The target is a transcription initiation protein with this sequence: MSGVRFPPPAPRLFRSSALTPLPKRRAIAHAAGMTKYLISFPSAAMQVSPEDLPAVGDAARAVIEEAKAAGVYVFGGGIHEGVAPVRVSADGAVSAEIYPGSHLDGGFTVLELPSRDAAIAWSRKMATACQCDQELREFMYDPAS

The starting antibody Fv, with VH and VL each numbered sequentially, is: VH: QVQLQESGPGLVAPSQSLSITCTVSGFSSTKYVDNWVRQPPGKGLEWLGMIIDYGWTRYNSALKSRLSISKDNSKSQVFLKMNSLHTDDTARYYCARLESPSSVYWGQGTTLTVSS VL: DIVLTQSPASLSASVGETVTITCRASGNINNKLAWYQQKQGKSPQLLVYYADKLADGVPSRFSGSGSGTQYSLKINSLQPDDFGSYYCQHYKKLGVTFGGGTKLEIK

Folding the sequences together gives this model.
């Protein structure tokens, strides 16, 4: 069985209507070739001594401010390590047992960028600032987001 | 000079939750690490966790599932929360601010007793 | 997680003697080690940082030494005010760990 590859969004990612509204900001960004990327690292990757952690925080913030100034920043943050994750079922049951193999911790940054090469360049900036490698993932286009 | 003052409930029943506040006053460096440390009666020091200005935290791995450290910079306060208490959690709880390897400020500590 | 094994657990000595307390790390901590003194009923006080540097106001009869995984605190010419508990503490990597402590009692 061959792997499934999501096709590129069709040329009509915008909904057409009898009225021709101005494209929303995210639809304009997609039409210009912009894609959202997730740049992240797990908590264990950041092997920084406690005394150096404030300076690493300053460096990471500086990269985020640079991304904001360049107009490419969407969202970022750290998963709160003091709050245990839970699995929630449709019937409202709450379980401390999350899915096997699920490891979502550490820091996350979402940028909107014109190419994968640009995303790699921003990932290198974050890797330098955080003193650990960054994992780069690409989001699919979603006109609702 | 930086001064730290812990305040907490003093006595808590088993299975309940602990909330302790560390209030920081005085002039401080802009770069620092706030730590929580506890000491059971007659026993040694145990590091619980830390938080920096940006809200980044690290926790003692043995206690991580029960701990939450947060802060309110507008009030110069750092908070420790601990869930599912049991009698072994009876201790004096300290906050301490590390401004550099040579500059550490400790509060007086506050005693927590976990008893029915 | 790096574990600190501190020895001895307790020690009795006379005024004027020299004592040495040791701290062994389960992995290399690159001299990111501190020594604290805690007198009965008081908060810990920093004595040594970076393994061998004295904190401000600490008498020169205290000295730290070591590297890698082996560290020591030496107290020359023990004074009555030196009794209490002593803790090593590392701050390498993800967290902070204290040694089990050494209770120093004056004979």
């Amino acid at each position: 069985m061959s792997g499934v590859r999501f096709p590129p969004p069709a040329p009509r990612l915008f909904r057409s209507s009898a009225l021709t509204p101005l494209p929303k900001r995210r639809a304009i960004a997609h039409a210009a070739g912009m894609t959202k990327y997730l740049i992240s690292f797990p908590s264990a990757a950041m092997q920084v001594s406690p005394e150096d952690l404030p300076a690493v925080g300053d460096a990471a913030r500086a990269v985020i401010e640079e991304a904001k100034a360049a107009g490419v920043y969407v969202f970022g943050g750290g998963i709160h390590e003091g709050v245990a994750p839970v699995r929630v079922s449709a019937d409202g049951a709450v379980s401390a047992e999350i899915y096997p193999g699920s490891h979502l911790d550490g820091g996350f940054t979402v940028l909107e960028l014109p190419s994968r090469d640009a995303a790699i360049a921003w990932s290198r900036k974050m890797a330098t600032a955080c003193q650990c490698d960054q994992e780069l993932r690409e989001f699919m286009y979603d006109p609702a987001s | 000079q930086v001064q730290l003052q812990e305040s907490g409930p003093g006595l808590v029943a088993p299975s309940q939750s602990l909330s302790i506040t560390c209030t920081v006053s005085g002039f401080s460096s802009t770069k620092y690490v706030d730590n929580w440390v506890r000491q059971p009666p007659g026993k040694g020091l145990e590091w619980l966790g830390m938080i920096i200005d940006y809200g980044w935290t690290r926790y003692n791995s043995a206690l991580k599932s029960r701990l939450s450290i947060s802060k309110d910079n507008s009030k110069s306060q750092v908070f420790l929360k601990m869930n599912s208490l049991h009698t072994d959690d009876t201790a004096r709880y300290y906050c301490a601010r590390l401004e550099s390897p040579s500059s550490v400020y400790w509060g007086q500590g506050t005693t927590l007793t976990v008893s029915s | 997680d790096i574990v600190l094994t501190q020895s001895p657990a307790s020690l009795s000595a006379s005024v004027g003697e020299t004592v040495t307390i040791t701290c062994r790390a389960s992995g290399n901590i690159n001299n990111k080690l501190a020594w604290y003194q805690q007198k009965q009923g008081k908060s810990p006080q920093l004595l040594v940082y970076y393994a061998d540097k004295l904190a401000d106001g600490v008498p020169s009869r205290f000295s730290g030494s070591g590297s890698g995984t082996q560290y020591s605190l030496k107290i020359n010419s023990l004074q009555p005010d030196d009794f209490g508990s002593y803790y090593c503490q590392h701050y390498k990597k993800l967290g902070v760990t204290f040694g089990g402590g050494t209770k120093l009692e004056i004979k």

All structures and binding effects here are predicted by a model, and experiments might show otherwise.

The first candidate combines VH Y59W with VL K92G + K93D, and its predicted binding is far weaker. In the starting design, VH Y59 rests against target E81, while the two VL lysines only graze the target's Q47 to P50 stretch. The candidate cannot be placed reliably, so no single change can be blamed. The starting design remains the incumbent.

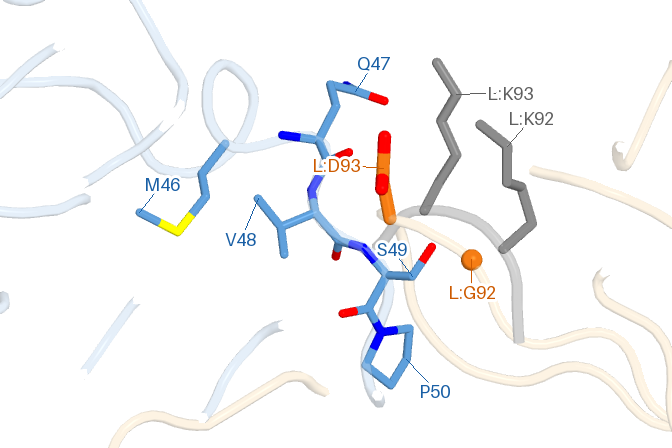
VL K93D and K92G are overlaid on the earlier pose near target Q47 to P50, with old side chains gray, new ones orange and target residues blue. In every panel, a dashed line is a polar contact in that particular model; the text follows the consensus of the predictions, so the two can differ.

VH W56Y makes predicted binding much weaker. The CDR-H2 tryptophan covers a largely nonpolar patch formed by target M46, L53, V56, G57 and A60, and with tyrosine no dependable complex emerges. A smaller ring tipped with a hydroxyl probably covers this surface less well.

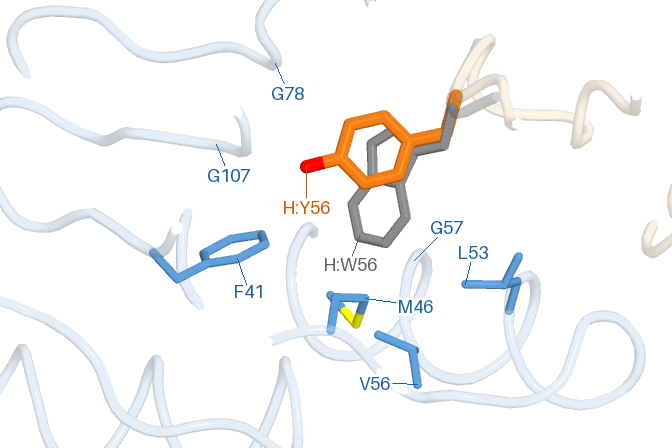
VH W56Y is shown with target residues including M46, L53, V56 and G57.

With VH S103K, predicted binding is essentially unchanged. Neither serine nor lysine makes a lasting target contact from this CDR-H3 position, so the added charge apparently finds no partner. The incumbent stays.

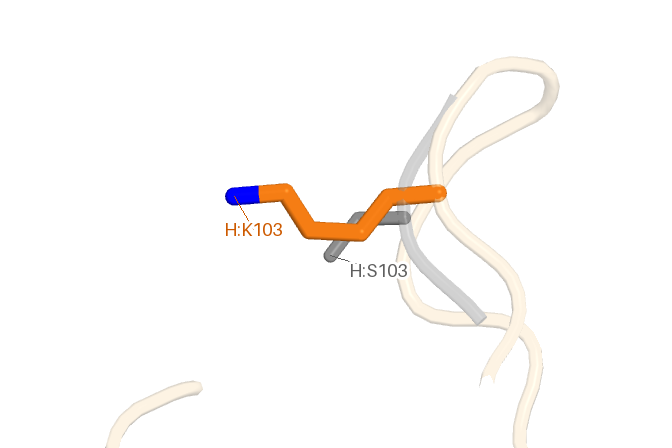
VH S103K is shown with no target residue close enough to draw.

The next candidate, VH K31Y + L98Y with VL G95P, is predicted to bind far more weakly. In the incumbent, VH K31 lies against target P54 and forms a salt bridge with D58, VH L98 meets target E51, and VL G95 brushes target P50. Tyrosine cannot keep the salt bridge, and proline may constrain CDR-L3, but the candidate's placement is too uncertain to tell what matters.

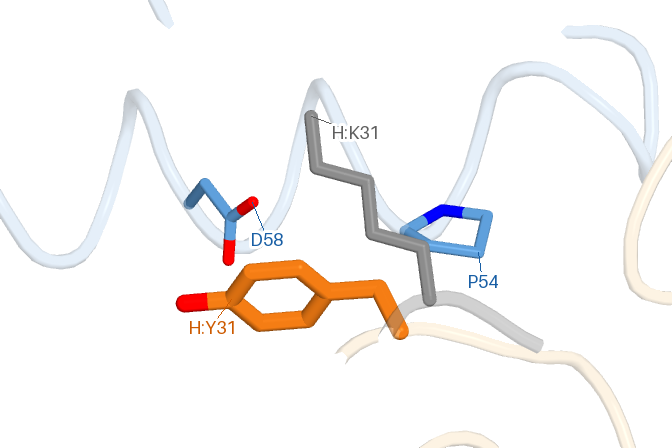
VH K31Y is overlaid on the earlier pose beside target P54 and D58.

For VH I52W + P101K with VL L94W, predicted binding is far weaker. VH I52 fits against target L53 and P54, VL L94 touches target Q47, and VH P101 only just reaches target E51. Two bulky tryptophans may crowd the interface, although there is no reliable complex to confirm it.

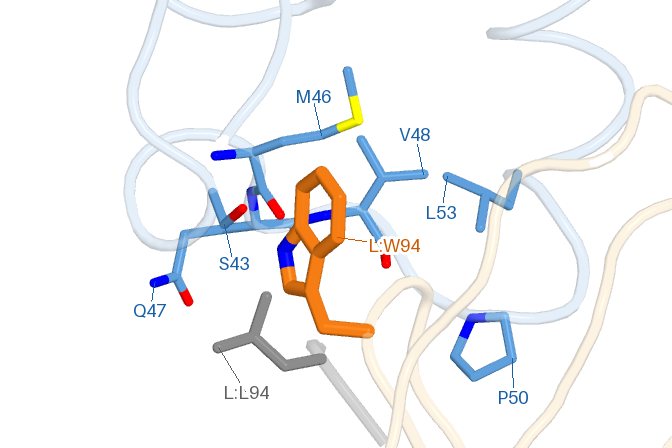
VL L94W is overlaid on the earlier pose near target M46, Q47, V48 and P50.

VH Y54V + Y59N gives weaker predicted binding. Valine keeps the contacts of VH Y54 with target G57 and R61 but loses both the packing and the hydrogen bond with D58. Asparagine only skims target E81, where VH Y59 rested, and VH L98 loses contact with target E51. The shorter side chains seem to lack the necessary reach, though their effects cannot be separated.

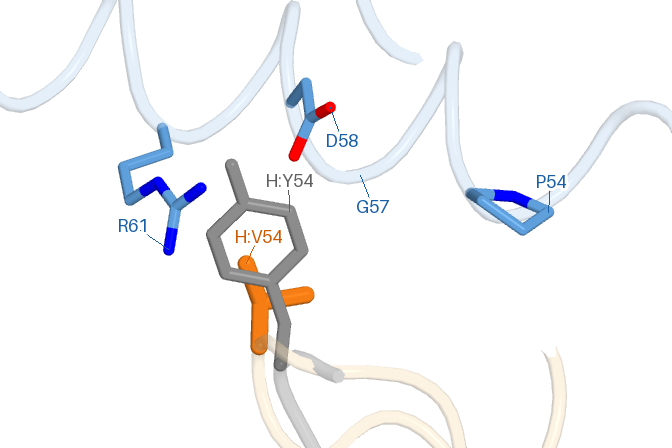
VH Y54V is shown with target P54, G57, D58 and R61.

Pairing VH V33D with VL Y91N leaves predicted binding much weaker. The valine sits against target P54 and the tyrosine against target P50 and E51, whereas the candidate has no well-defined placement. A carboxylate may be unwelcome beside a proline on an acidic helix, but either change could be responsible.

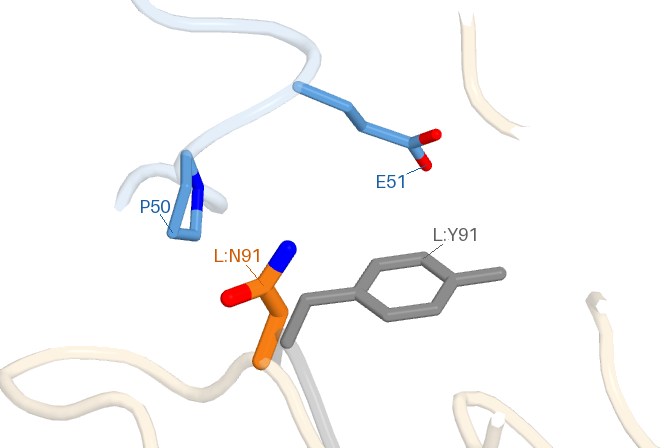
VL Y91N is overlaid on the earlier pose beside target P50 and E51.

With VH D53N + V104I and VL Y91Q, predicted binding is stronger. Glutamine preserves the tyrosine's packing against target P50 and E51 and adds hydrogen bonds to the backbone and side chain of E51. Meanwhile VL K32 loses its hydrogen bond to target S49, and VL Y50 its packing against target E51. The new bonds may help, but so may the VH changes: neither makes a steady contact, yet D53N removes a negative charge from a binder facing an acidic site. This candidate becomes the incumbent.

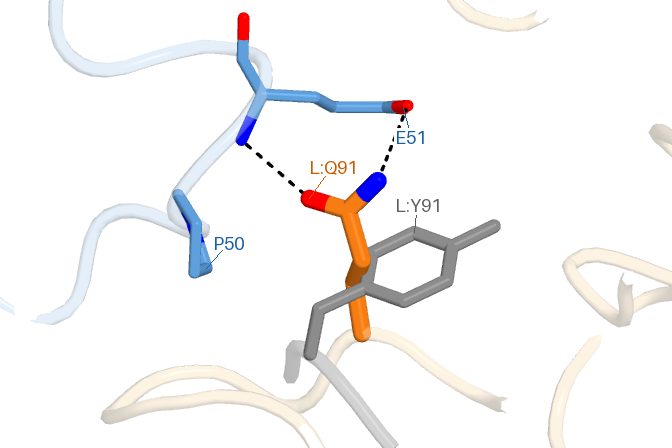
VL Y91Q is shown with target P50 and E51.

VH Y54F together with VL Y50F makes predicted binding far weaker. In the incumbent, these tyrosines form hydrogen bonds with target D58 and E51, respectively. Phenylalanine keeps each ring without its hydroxyl, and no trustworthy complex results, suggesting that at least one hydroxyl matters.

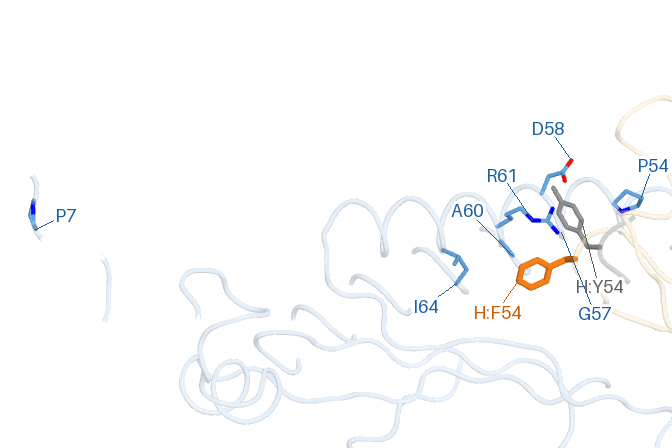
VH Y54F is shown with target residues including P54, G57, D58 and R61.

A candidate carrying VH R58K and VL Y50T + L94Y has weaker predicted binding. The arginine bonds to the backbone of target M46 and leans on L53, while lysine shifts to the V48 backbone and P50. Threonine loses the hydrogen bond from VL Y50 to target E51, and VL position 94 has no steady contact before or after. Although VH V33 gains contact with target P50, this apparently does not offset the losses.

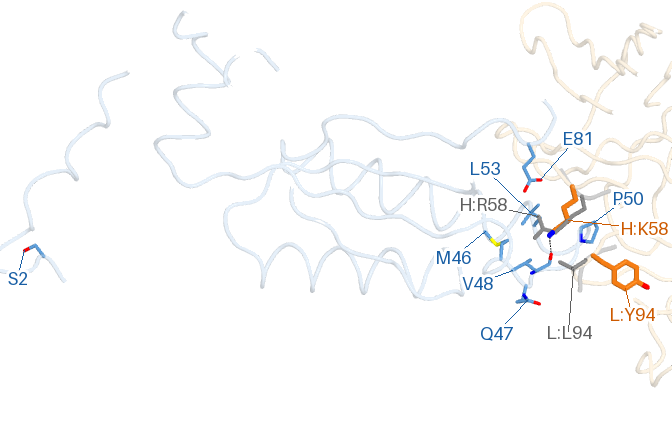
VH R58K and VL L94Y are shown with target residues including M46, Q47, V48, P50 and L53.

Predicted binding is far weaker after VH R58D, and the candidate cannot be positioned with confidence. Aspartate is much shorter than arginine and cannot donate a hydrogen bond to the backbone of target M46. Its negative charge may also suit this acidic site poorly.

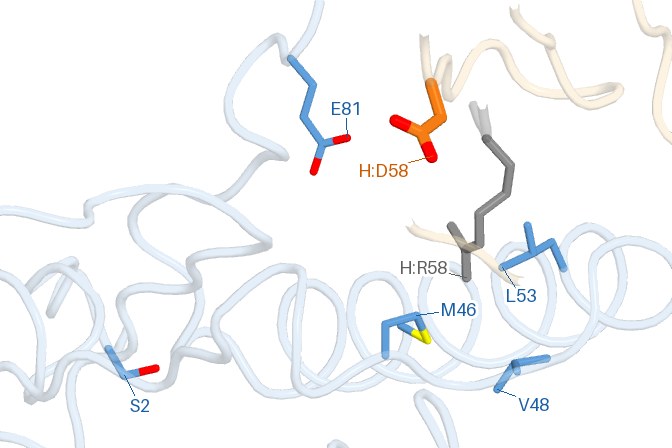
VH R58D is shown with target residues including M46, V48, L53 and E81.

Combining VH W56V with VL Q91H yields much weaker predicted binding. The changes remove the broad ring covering the patch around target L53 and the amide that bonds to target E51, and the new contacts are uncertain. Given the result for VH W56Y, losing the tryptophan could be enough, so histidine cannot be judged separately.

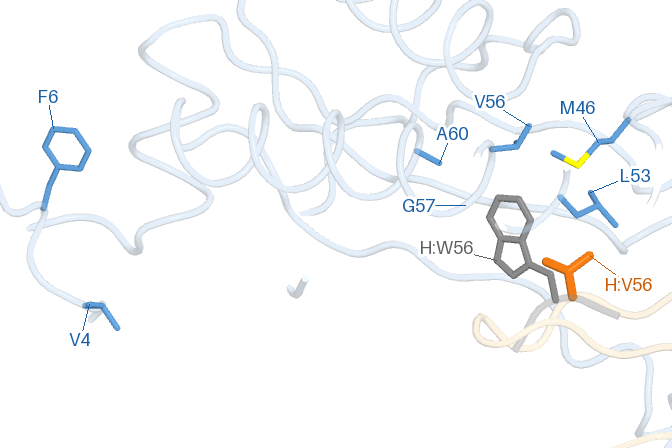
VH W56V is shown with target residues including M46, L53, V56, G57 and A60.

VL D52S + K92Y gives stronger predicted binding. VL position 52 makes no steady contact in either form, and tyrosine at 92 grazes target S49 and P50 just as lysine did, so direct contacts do not explain the gain. Elsewhere, VH V33 picks up target P50, VL L94 meets target Q47, and the backbones of VL K93 and target V48 form a hydrogen bond, while VL Y50 loses its bond to target E51. The loops may be settling differently. Both changes are carried forward.

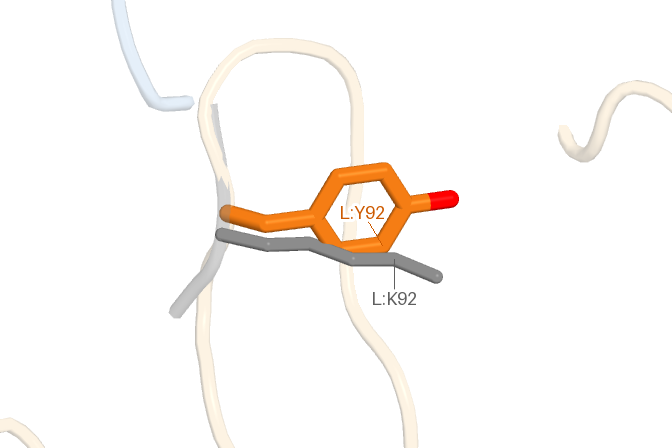
VL K92Y is shown with no target residue near enough to draw.

VL Q91Y restores the starting residue, and predicted binding is stronger. Tyrosine keeps the packing against target P50 and E51, and a backbone hydrogen bond to target S49 replaces glutamine's bond to the E51 backbone. VH P101 now meets target E51, and VL K32 gains contact with target S49 and a salt bridge with D52. Lost are the contacts of VH V33 with target P50 and VH M50 with target L53, along with the bond from VL K93 to target V48.

The aromatic ring seems to seat the loops better in this background, which also cautions against crediting the earlier three-change gain to glutamine. This candidate becomes the incumbent.

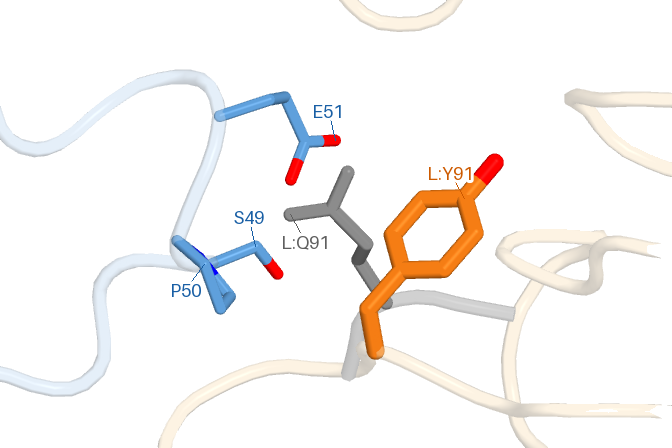
VL Q91Y is shown with target S49, P50 and E51.

With VH R58L, predicted binding is far weaker. The incumbent's arginine bonds to the backbones of target M46 and V48 while lying against L53, and the leucine version finds no reliable placement. Leucine offers nonpolar bulk but no side-chain donor, suggesting that packing alone is insufficient here.

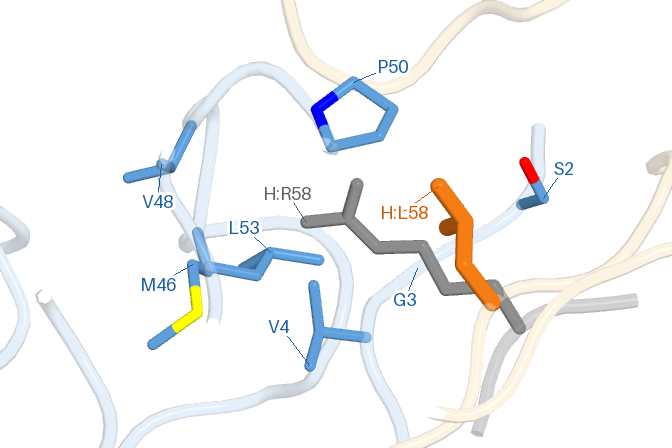
VH R58L is shown with target residues including M46, V48, P50 and L53.

VH Y59R with VL Y91R leaves predicted binding about the same. VH R59 still lies against target E81 and adds a bond to its backbone, though it no longer contacts G82. VL R91 reproduces the tyrosine's contacts with target S49, P50 and E51. Elsewhere, VH R58 loses its packing against target L53, and VL Y50 its bond to target E51. Long arginine side chains can apparently stand in for these rings, with gains and losses roughly balanced. The incumbent is retained.

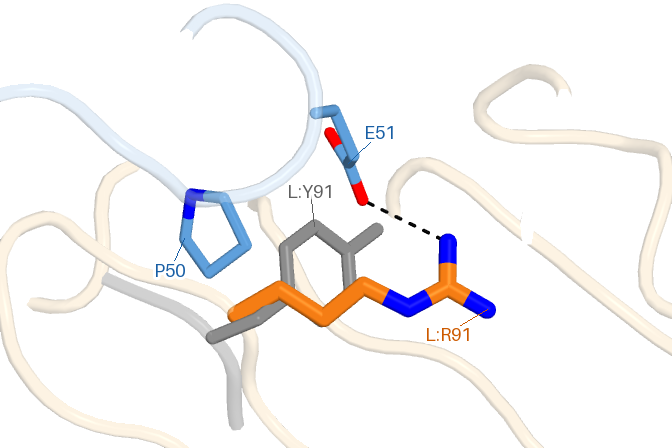
VL Y91R is shown with target P50 and E51.

The best design overall carries VH D53N + V104I and VL D52S + K92Y, and its predicted binding is far stronger than that of the start. Its sequence is: VH: QVQLQESGPGLVAPSQSLSITCTVSGFSSTKYVDNWVRQPPGKGLEWLGMIINYGWTRYNSALKSRLSISKDNSKSQVFLKMNSLHTDDTARYYCARLESPSSIYWGQGTTLTVSS VL: DIVLTQSPASLSASVGETVTITCRASGNINNKLAWYQQKQGKSPQLLVYYASKLADGVPSRFSGSGSGTQYSLKINSLQPDDFGSYYCQHYYKLGVTFGGGTKLEIK

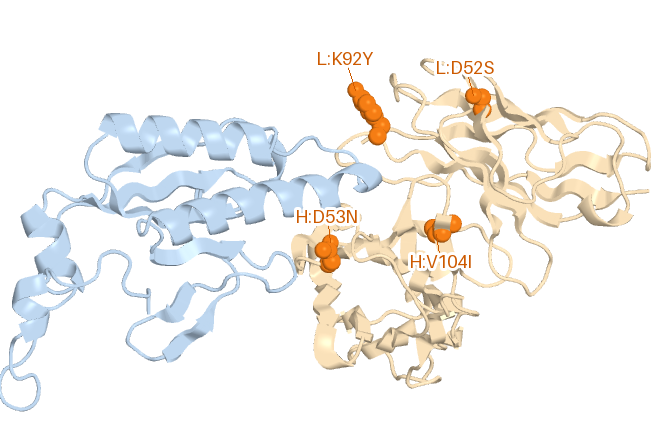
The final complex is shown with the target pale blue, the binder pale orange and the side chains that differ from the start as orange spheres.

The predictions favor a binder that covers the nonpolar face of the target's P50 to R61 helix and offers hydrogen-bond donors or positive charges to its acidic residues. CDR-H2 has the clearest preferences: a broad tryptophan at VH 56 for the patch around target L53, and arginine at VH 58 to reach the backbones of target M46 and V48. Nonpolar VH V33, M50 and I52 together cover target P50, L53 and P54. Lysine and tyrosine pairs serve the acids, with VH K31 and Y54 at target D58, and VL K32 and Y50 at target E51. VL K32 also reaches target D52.

At VL 91, tyrosine is favored over glutamine for lying against target P50 and E51 in the final background. At the edges, VL K93 and L94 meet target Q47, while VH Y59, K64 and S68 engage the target's E81 and G82 loop. Arginines at VH 59 and VL 91 are tolerated together.

The predictions argue against shrinking VH W56, replacing VH R58, or stripping the hydroxyls from both VH Y54 and VL Y50. Less certainly, they discourage added bulk or negative charge at the close nonpolar contacts. They favor keeping this core intact and varying its surroundings: none of the four retained changes makes a firm target contact, and two remove an aspartate, which may suit this acidic site.